# Nanobody mutants against an Activator of Hsp90 ATPase homologue 1/2-like protein

The target is an Activator of Hsp90 ATPase homologue 1/2-like C-terminal domain-containing protein from the Terrabacteria group.

Target sequence: MEESLDLGEMSFERVFNAPRDVVFRCMTTPADLCHFWGPAGVSAPIEKMKIELRPGGAFETVMINDATGEEYPSIGEVLEVSEPTRLVCGEKVSDDPTQPAMTTAIDFYDLGDGTTRTVTVQSNVPAMYRSPEARAGMESSFEEFDRYLASLV

Starting nanobody, numbered sequentially along the chain: QVQLVESGGGSVQAGGSLRLSCAASGYTLSFFLVAWFRQAPGKGDERVAVINTGDGSSNYADSVKGRFTISQDNAKNTVYLQMNSLKPEDTALYYCASGFVYFPSPTPINWGQGTQVTVSS

Here is the predicted structure of the unmutated complex.
């Protein structure tokens, strides 16, 4: 049953305690991503990542459930990139070929004090992912990134 | 093979109750949202309830709030929808879906096939 086309938009805003070029690099570099990509109990091995920062390039990762070994692949495509200010990726989240890709657009703003404001807009978001419970899951991912950024010296 | 399988549908008179089950096989629901949807004849899909299987938090559509309860049994890898005080307008194909959400991209959604609920006057 993949006939629901109740697609919508979600947005998130967050200030990260790091310079803009660092925030952008960490979100786009496998050597950084592998340290924070996924919640506690999930790992994202660097050898399973493929990131090509150009329009049409891959943005692919695999998250692994540490307890069970279950794999959760994400097969993304870079749609736009303007380093270090903007990244747009798309991903098919349905087997229905008529359903448009879900897109995630991130704008990075230098606040001038060593911090970065990001504005994230997701489009073509299925209704399942447009709930307070889904928002909390996404926001917990930002908390993992905060911890990683704090660990950098 | 990953699957979600619904059961517990059927026919009931108005005011009655049914309990639907959504059982996952081939994967563990420990990092997933699970939602119940319904599709009534001539209407679009409606998300009636959602649960986060990690922390047990849940939400309901206004149309079912106070009458439906979503719950989980992680030992059985199953999510339930208890439907009380059923009305003829609750007649629909009920189906479940699972997915989890990570910044920036969520995993693909897994969909069940559905179970029919028919509520007669």
């Amino acid at each position: 049953m993949e006939e629901s086309l109740d697609l919508g938009e979600m947005s998130f805003e967050r200030v990260f305690n790091a310079p803009r070029d660092v925030v952008f690099r960490c979100m786009t570099t496998p050597a950084d991503l592998c340290h924070f990509w996924g919640p506690a109990g999930v790992s994202a091995p660097i050898e399973k990542m493929k990131i090509e920062l150009r329009p049409g390039g891959a943005f692919e990762t695999v998250m692994i459930n540490d307890a069970t070994g279950e794999e959760y692949p994400s097969i993304g495509e870079v749609l736009e990139v303007s380093e270090p200010t903007r990244l747009v990726c798309g991903e098919k989240v349905s087997d229905d070929p008529t359903q448009p890709a879900m897109t995630t657009a991130i704008d990075f703003y230098d606040l001038g004090d060593g911090t970065t404001r990001t504005v994230t807009v997701q489009s073509n978001v299925p209704a399942m992912y447009r709930s307070p419970e889904a928002r909390a899951g996404m926001e917990s991912s930002f908390e993992e990134f905060d911890r990683y950024l704090a660990s950098l010296v | 093979q990953v699957q979600l399988v619904e059961s517990g549908g059927g026919s009931v008179q108005a005011g009655g109750s049914l309990r639907l089950s959504c059982a996952a096989s081939g994967y563990t629901l420990s990092f997933f949202l699970v939602a119940w949807f319904r599709q009534a004849p001539g209407k679009g899909d409606e998300r009636v309830a959602v649960i986060n299987t990690g922390d047990g938090s849940s939400n309901y559509a206004d149309s079912v709030k106070g009458r439906f309860t979503i719950s989980q049994d992680n030992a059985k890898n199953t999510v339930y929808l208890q439907m009380n005080s059923l009305k003829p307008e609750d007649t629909a194909l009920y189906y479940c879906a699972s997915g989890f959400v990570y910044f920036p991209s969520p995993t693909p959604i897994n969909w069940g096939q559905g179970t029919q609920v028919t509520v007669s006057s």

None of these nanobodies has been made or assayed, and all structures and effects on binding are computed predictions.

## F32N and L33F

The CDR1 changes F32N and L33F together are predicted to weaken binding sharply. In the starting nanobody, F32 rests against target Y72, and L33 against target helix residues E133 and A134. The mutant cannot be placed reliably on the target, so its contacts are unknown. Losing an aromatic ring at 32 or adding bulk at 33 could each be responsible. The starting design remains the current lead.

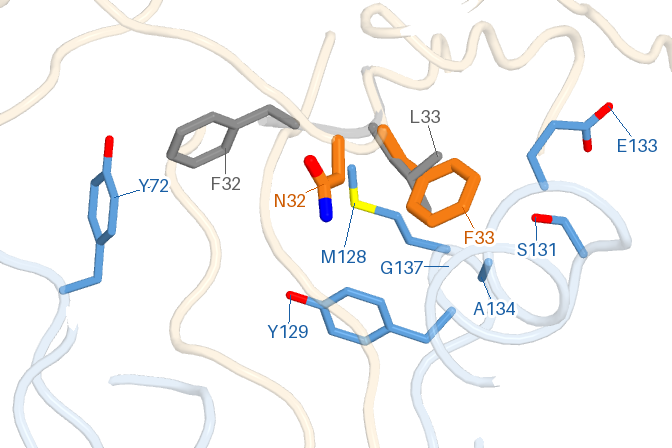
F32N and L33F near target Y72, E133 and A134, with the mutant laid onto the starting pose, old side chains in gray, new ones in orange and target residues in blue. These views use one predicted model apiece and draw its polar contacts as dashes; the text goes by what most predictions agree on, which may be fewer bonds.

## T107G and P108R

With T107G and P108R in CDR3, computed binding goes up. Binder T107 contacts target Y72 and forms a backbone hydrogen bond to Y129, whereas G107 only grazes P73, E91 and V93. Binder P108 makes little contact, but R108 lies along target V93 and S94 and forms a salt bridge with D95. Binder L33 and G99 also engage target Y129.

A long, positive side chain plausibly suits this acidic target loop, and glycine may let CDR3 adjust, though the two effects cannot be separated. Both changes are carried forward in the current lead.

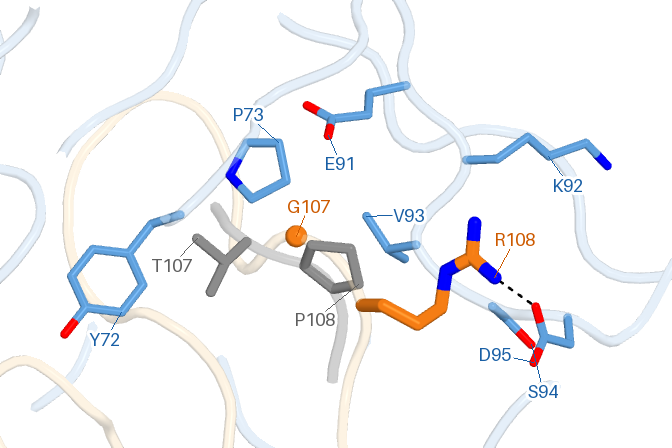
T107G and P108R beside target Y72, E91, V93, S94 and D95.

## V101P and P106A

The CDR3 mutant carrying V101P and P106A performs about as well as the current lead in silico. Binder V101 only brushes the target, while P101 makes a backbone hydrogen bond with M138. Binder A106 keeps the proline's contacts with target M102 and Y129, loses V93 and adds a backbone hydrogen bond to Y129. Binder L33 and G99, however, let go of Y129. Gains and losses may cancel, and neither change is kept.

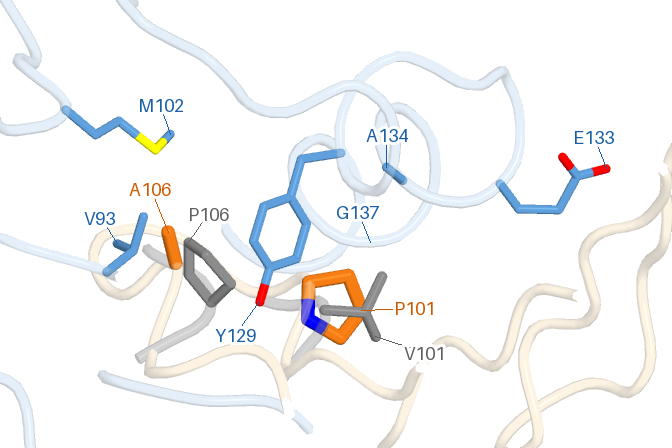
V101P and P106A among target V93, M102, Y129, A134 and G137.

## G99Q and S105G

Combining G99Q and S105G in CDR3 gives what is expected to be a weaker binder. Binder Q99 contacts target M128 and Y129 but lacks the glycine's backbone hydrogen bond to Y129. Binder S105 hydrogen-bonds to target E91, whereas G105 has no consistent partner. In CDR1, F31 loses target Y72 and L33 loses Y129. A side chain at 99 may displace the neighbouring loops, although the missing serine hydroxyl could also contribute. The current lead stays as it is.

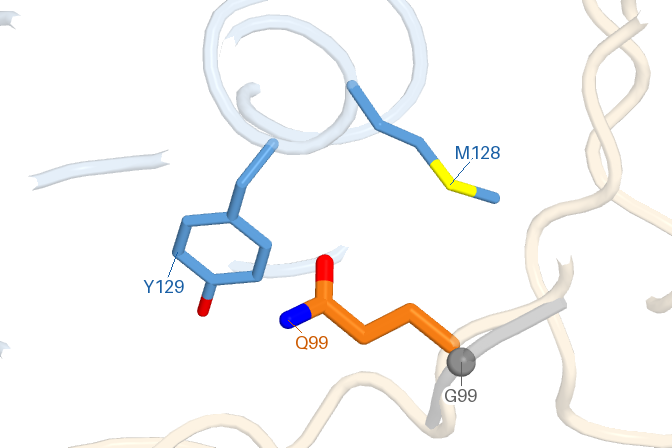
G99Q next to target M128 and Y129.

## F103P

The modelled interface improves with F103P in CDR3. The phenylalanine reaches target W37, T104, M138 and F142 and makes a backbone hydrogen bond to S141. Proline instead sits against target helix residues A134, G137 and M138, with a backbone hydrogen bond to Q122. Binder S30 also gains a hydrogen bond to target N65, while L33 gives up M128 and E133.

A large hydrophobic side chain is evidently not required here. The compact proline may fit the helix surface better while stiffening the loop. This mutant becomes the current lead.

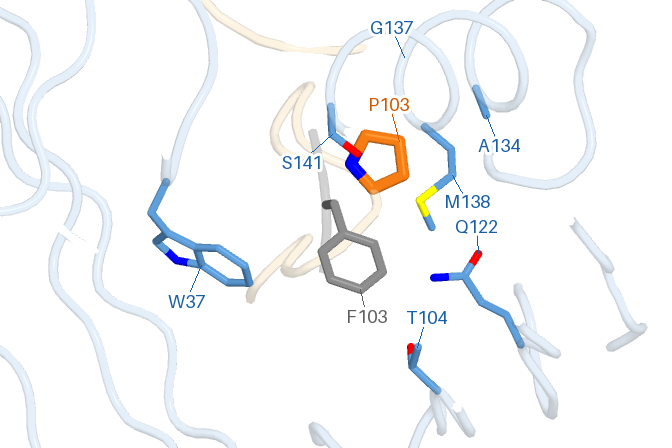
F103P with target W37, Q122, A134, G137, M138 and S141.

## Y102K and P106Y

The CDR3 pair Y102K and P106Y underperforms the current lead in silico. Binder Y102 touches target W37, G38, P39, M63 and S141 and hydrogen-bonds to the G38 backbone. Lysine keeps P39, M63 and S141 and hydrogen-bonds to the W37 backbone instead, but its narrow, charged side chain probably covers this largely nonpolar patch less well.

Binder Y106 retains the proline's contacts with target M102 and Y129 and adds a backbone hydrogen bond to E91. Binder F31 and F100 both lose target P39. Either change could account for the result, and both are dropped.

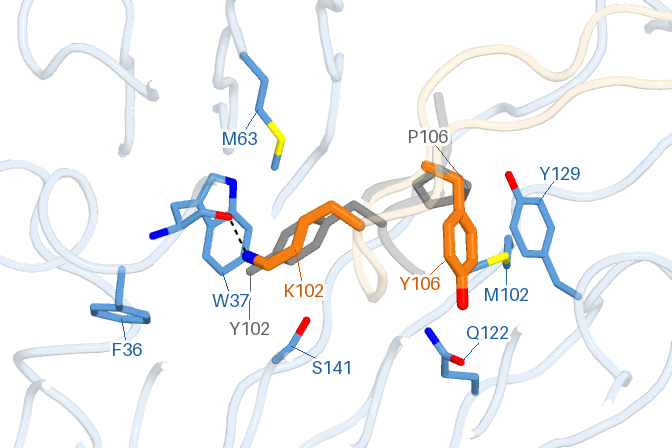
Y102K and P106Y with target W37, M63, M102, Y129 and S141.

## L33M and G99P

Computed binding goes down steeply when L33M in CDR1 is paired with G99P in CDR3. In the current lead, L33 contacts target Y129 and A134, and G99 lies just within reach of M128 and Y129. The mutant yields no dependable bound arrangement to compare. Proline restricts the backbone and removes its amide hydrogen, which may distort the base of CDR3, but a poorly fitting methionine cannot be excluded. Neither change is retained.

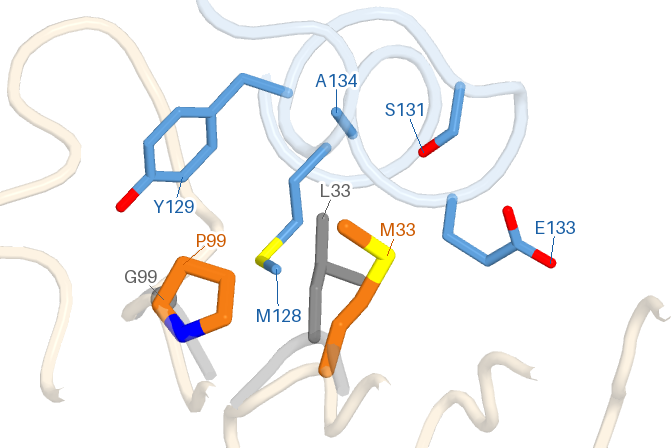
L33M and G99P near target M128, Y129, E133 and A134.

## F100M

F100M in CDR3 is predicted to strengthen binding. Methionine preserves the phenylalanine's contacts with target P39 and Y72 and its backbone hydrogen bond to Y129, but no longer touches M63. Binder L33 regains target E133 and framework R47 gains a hydrogen bond to the target R130 backbone, while binder F31 loses Y72.

The local contacts do not clearly explain the gain. A flexible hydrophobic side chain may let the rest of the nanobody settle more comfortably. M100 joins the current lead.

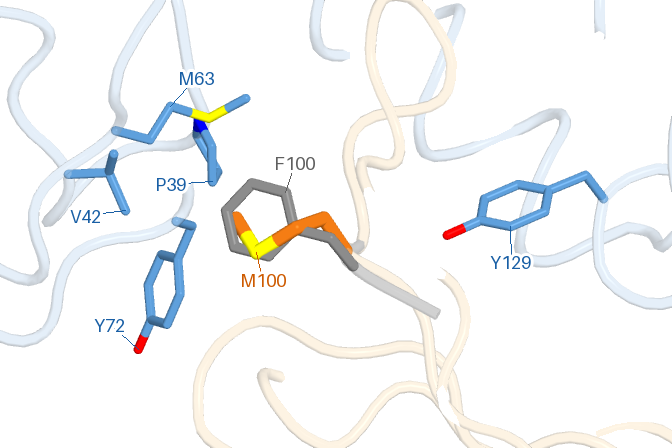
F100M with target P39, V42, M63, Y72 and Y129.

## S105M

S105M in CDR3 leaves computed binding essentially unchanged. The serine touches target W37 and hydrogen-bonds to strand residues S74 and E91. Methionine gives up those bonds but lies against W37 and E91, while binder P104 loses W37. Added packing may offset the lost polar interactions, which suggests that the hydroxyl is replaceable. The current lead keeps serine.

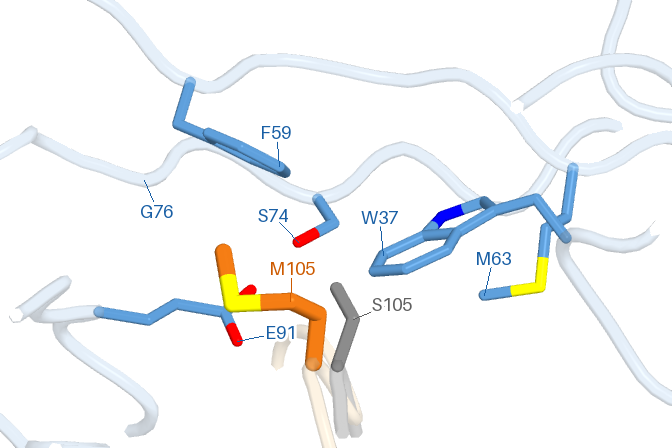
S105M beside target W37, S74 and E91.

## N59D

The modelled interface holds steady with N59D in CDR2. Both side chains contact target P132, and both residues make a backbone hydrogen bond to E133. Aspartate brings a negative charge close to that glutamate. Binder S58 gains a backbone hydrogen bond to target E133, while V50 loses contact with it and R47 loses its bond to target R130. The preserved backbone interaction may matter more here than charge. The change is not adopted.

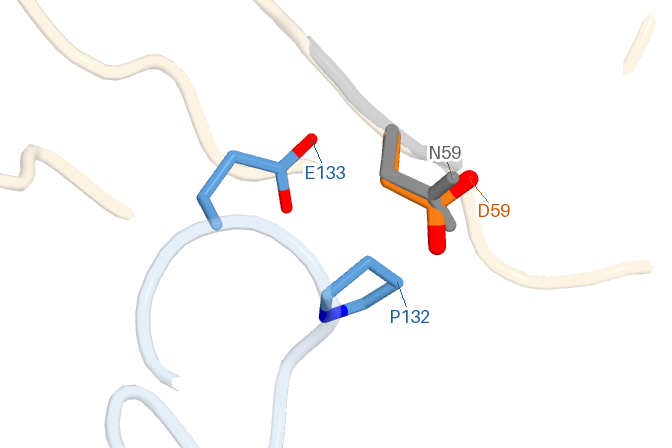
N59D next to target P132 and E133.

## F31S and Y102H

The mutant with F31S in CDR1 and Y102H in CDR3 is expected to be a much weaker binder. Binder F31 covers target P39, G41, V42 and N65, whereas serine only skims A40 and V42. Binder H102 keeps target M63 alone, losing the tyrosine's contacts with W37, G38, P39 and S141 and its hydrogen bond. Binder residues 103 to 105 also shed contacts.

Together the changes largely uncover the target loop around P39, which probably explains the loss, though their individual shares are unknown. Both are discarded.

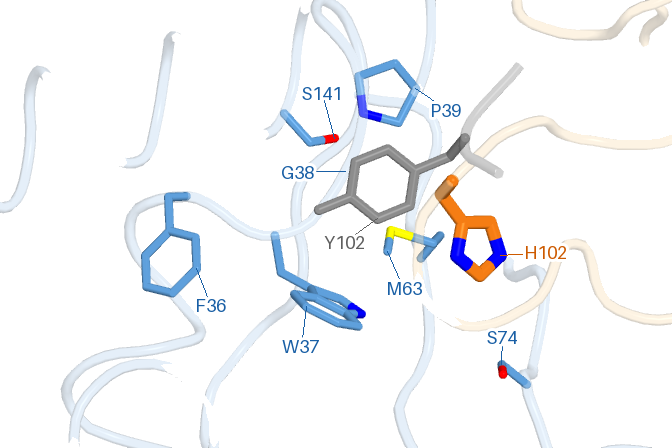
Y102H with target W37, G38, P39, M63 and S141.

## F32I

On its own, F32I in CDR1 is predicted to weaken binding greatly. Phenylalanine lies against target Y72, which isoleucine scarcely reaches, and binder V50 loses target E133. Hydrophobicity alone appears insufficient, and a flat aromatic ring may be needed to meet the tyrosine or to support the CDR1 conformation. This reading also fits the earlier mutant containing F32N. The current lead retains F32.

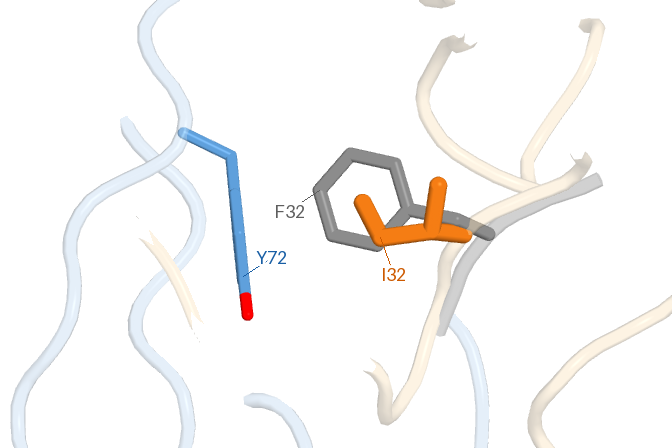
F32I beside target Y72.

## I109P

With I109P in CDR3, the modelled interface deteriorates. Isoleucine contacts target V93, P126, M128 and Y129, and its backbone hydrogen-bonds to that of V93. Proline keeps only M128 and Y129, and binder L33 and G99 also disengage from Y129. Having no amide hydrogen and a shorter reach, proline probably cannot bridge the two target loops as isoleucine does. The change is rejected.

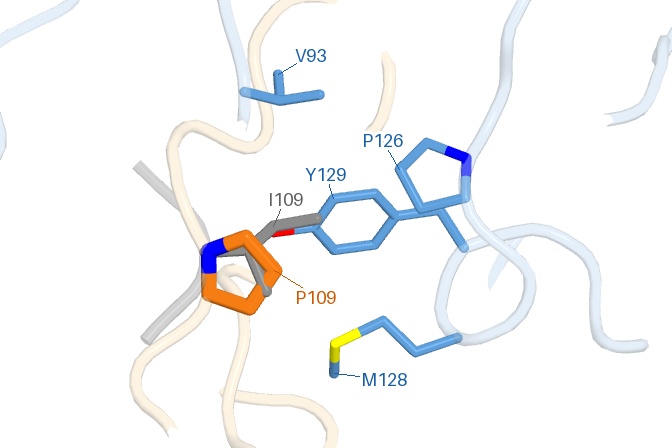
I109P among target V93, P126, M128 and Y129.

## P106F

The CDR3 mutant P106F underperforms the current lead by a wide margin in silico. Phenylalanine keeps the proline's contacts with target M102 and Y129, and adds Q122 and a backbone hydrogen bond to Y129. However, binder L33 and G99 lose target Y129, and M100 loses P39.

The larger ring may shift CDR3 at the expense of its other interactions. Size is a plausible cause, since the mutant with alanine here holds level and the one with tyrosine falls behind, although each carries a second change. Proline is retained.

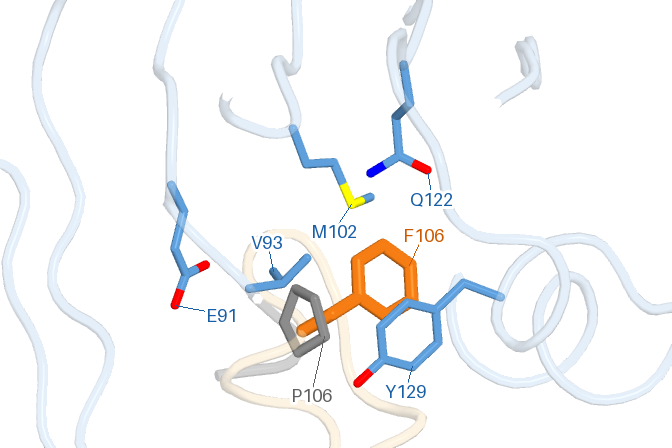
P106F with target E91, V93, M102, Q122 and Y129.

## V101D

V101D in CDR3 is predicted to have little effect on binding. Valine makes only glancing contact with target P39, and aspartate is similarly peripheral to P39, E133 and G137. As with the earlier proline, the side chain seems too loosely engaged to matter much. The current lead keeps valine.

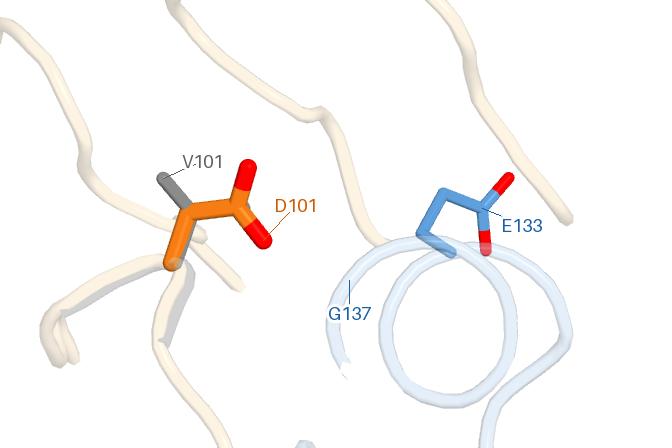
V101D near target E133 and G137.

## Final design and preferences of the target

The best design overall carries F100M, F103P, T107G and P108R, all in CDR3. It is expected to be a much stronger binder than the starting nanobody, and its interface is modelled with confidence.

Final sequence: QVQLVESGGGSVQAGGSLRLSCAASGYTLSFFLVAWFRQAPGKGDERVAVINTGDGSSNYADSVKGRFTISQDNAKNTVYLQMNSLKPEDTALYYCASGMVYPPSPGRINWGQGTQVTVSS

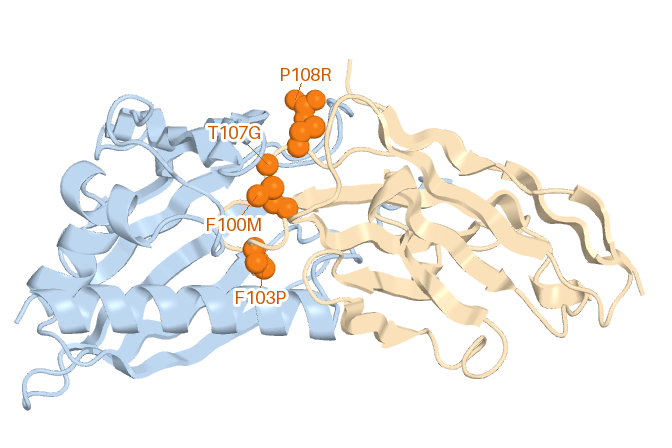
The final complex, with the target in pale blue, the nanobody in pale orange and side chains that differ from the start as orange spheres.

The predictions favor an interface carried by CDR3 and supported by CDR1. On the binder, they favor aromatic F32 against target Y72, and flexible, hydrophobic M100 between target P39 and Y72. Binder F31 and Y102 cover the target loop around P39, although the evidence for these large aromatic residues comes only from paired changes.

Compact residues are preferred at binder 103, against the target helix around M138, and at 106, beside target M102 and Y129. Binder G107 and R108 are favored as a pair, placing a positive charge by target D95. Binder 109 appears to need a hydrophobic side chain and a backbone able to hydrogen-bond with target V93.

Binder positions 59, 101 and 105 tolerate the single changes tried, without predicted gain. The predictions argue against removing the ring at 32, adding a bulky aromatic at 106 or placing proline at 109. Less directly, they favor keeping binder L33 and G99, whose contacts with target Y129 disappear in several of the mutants predicted to bind more weakly.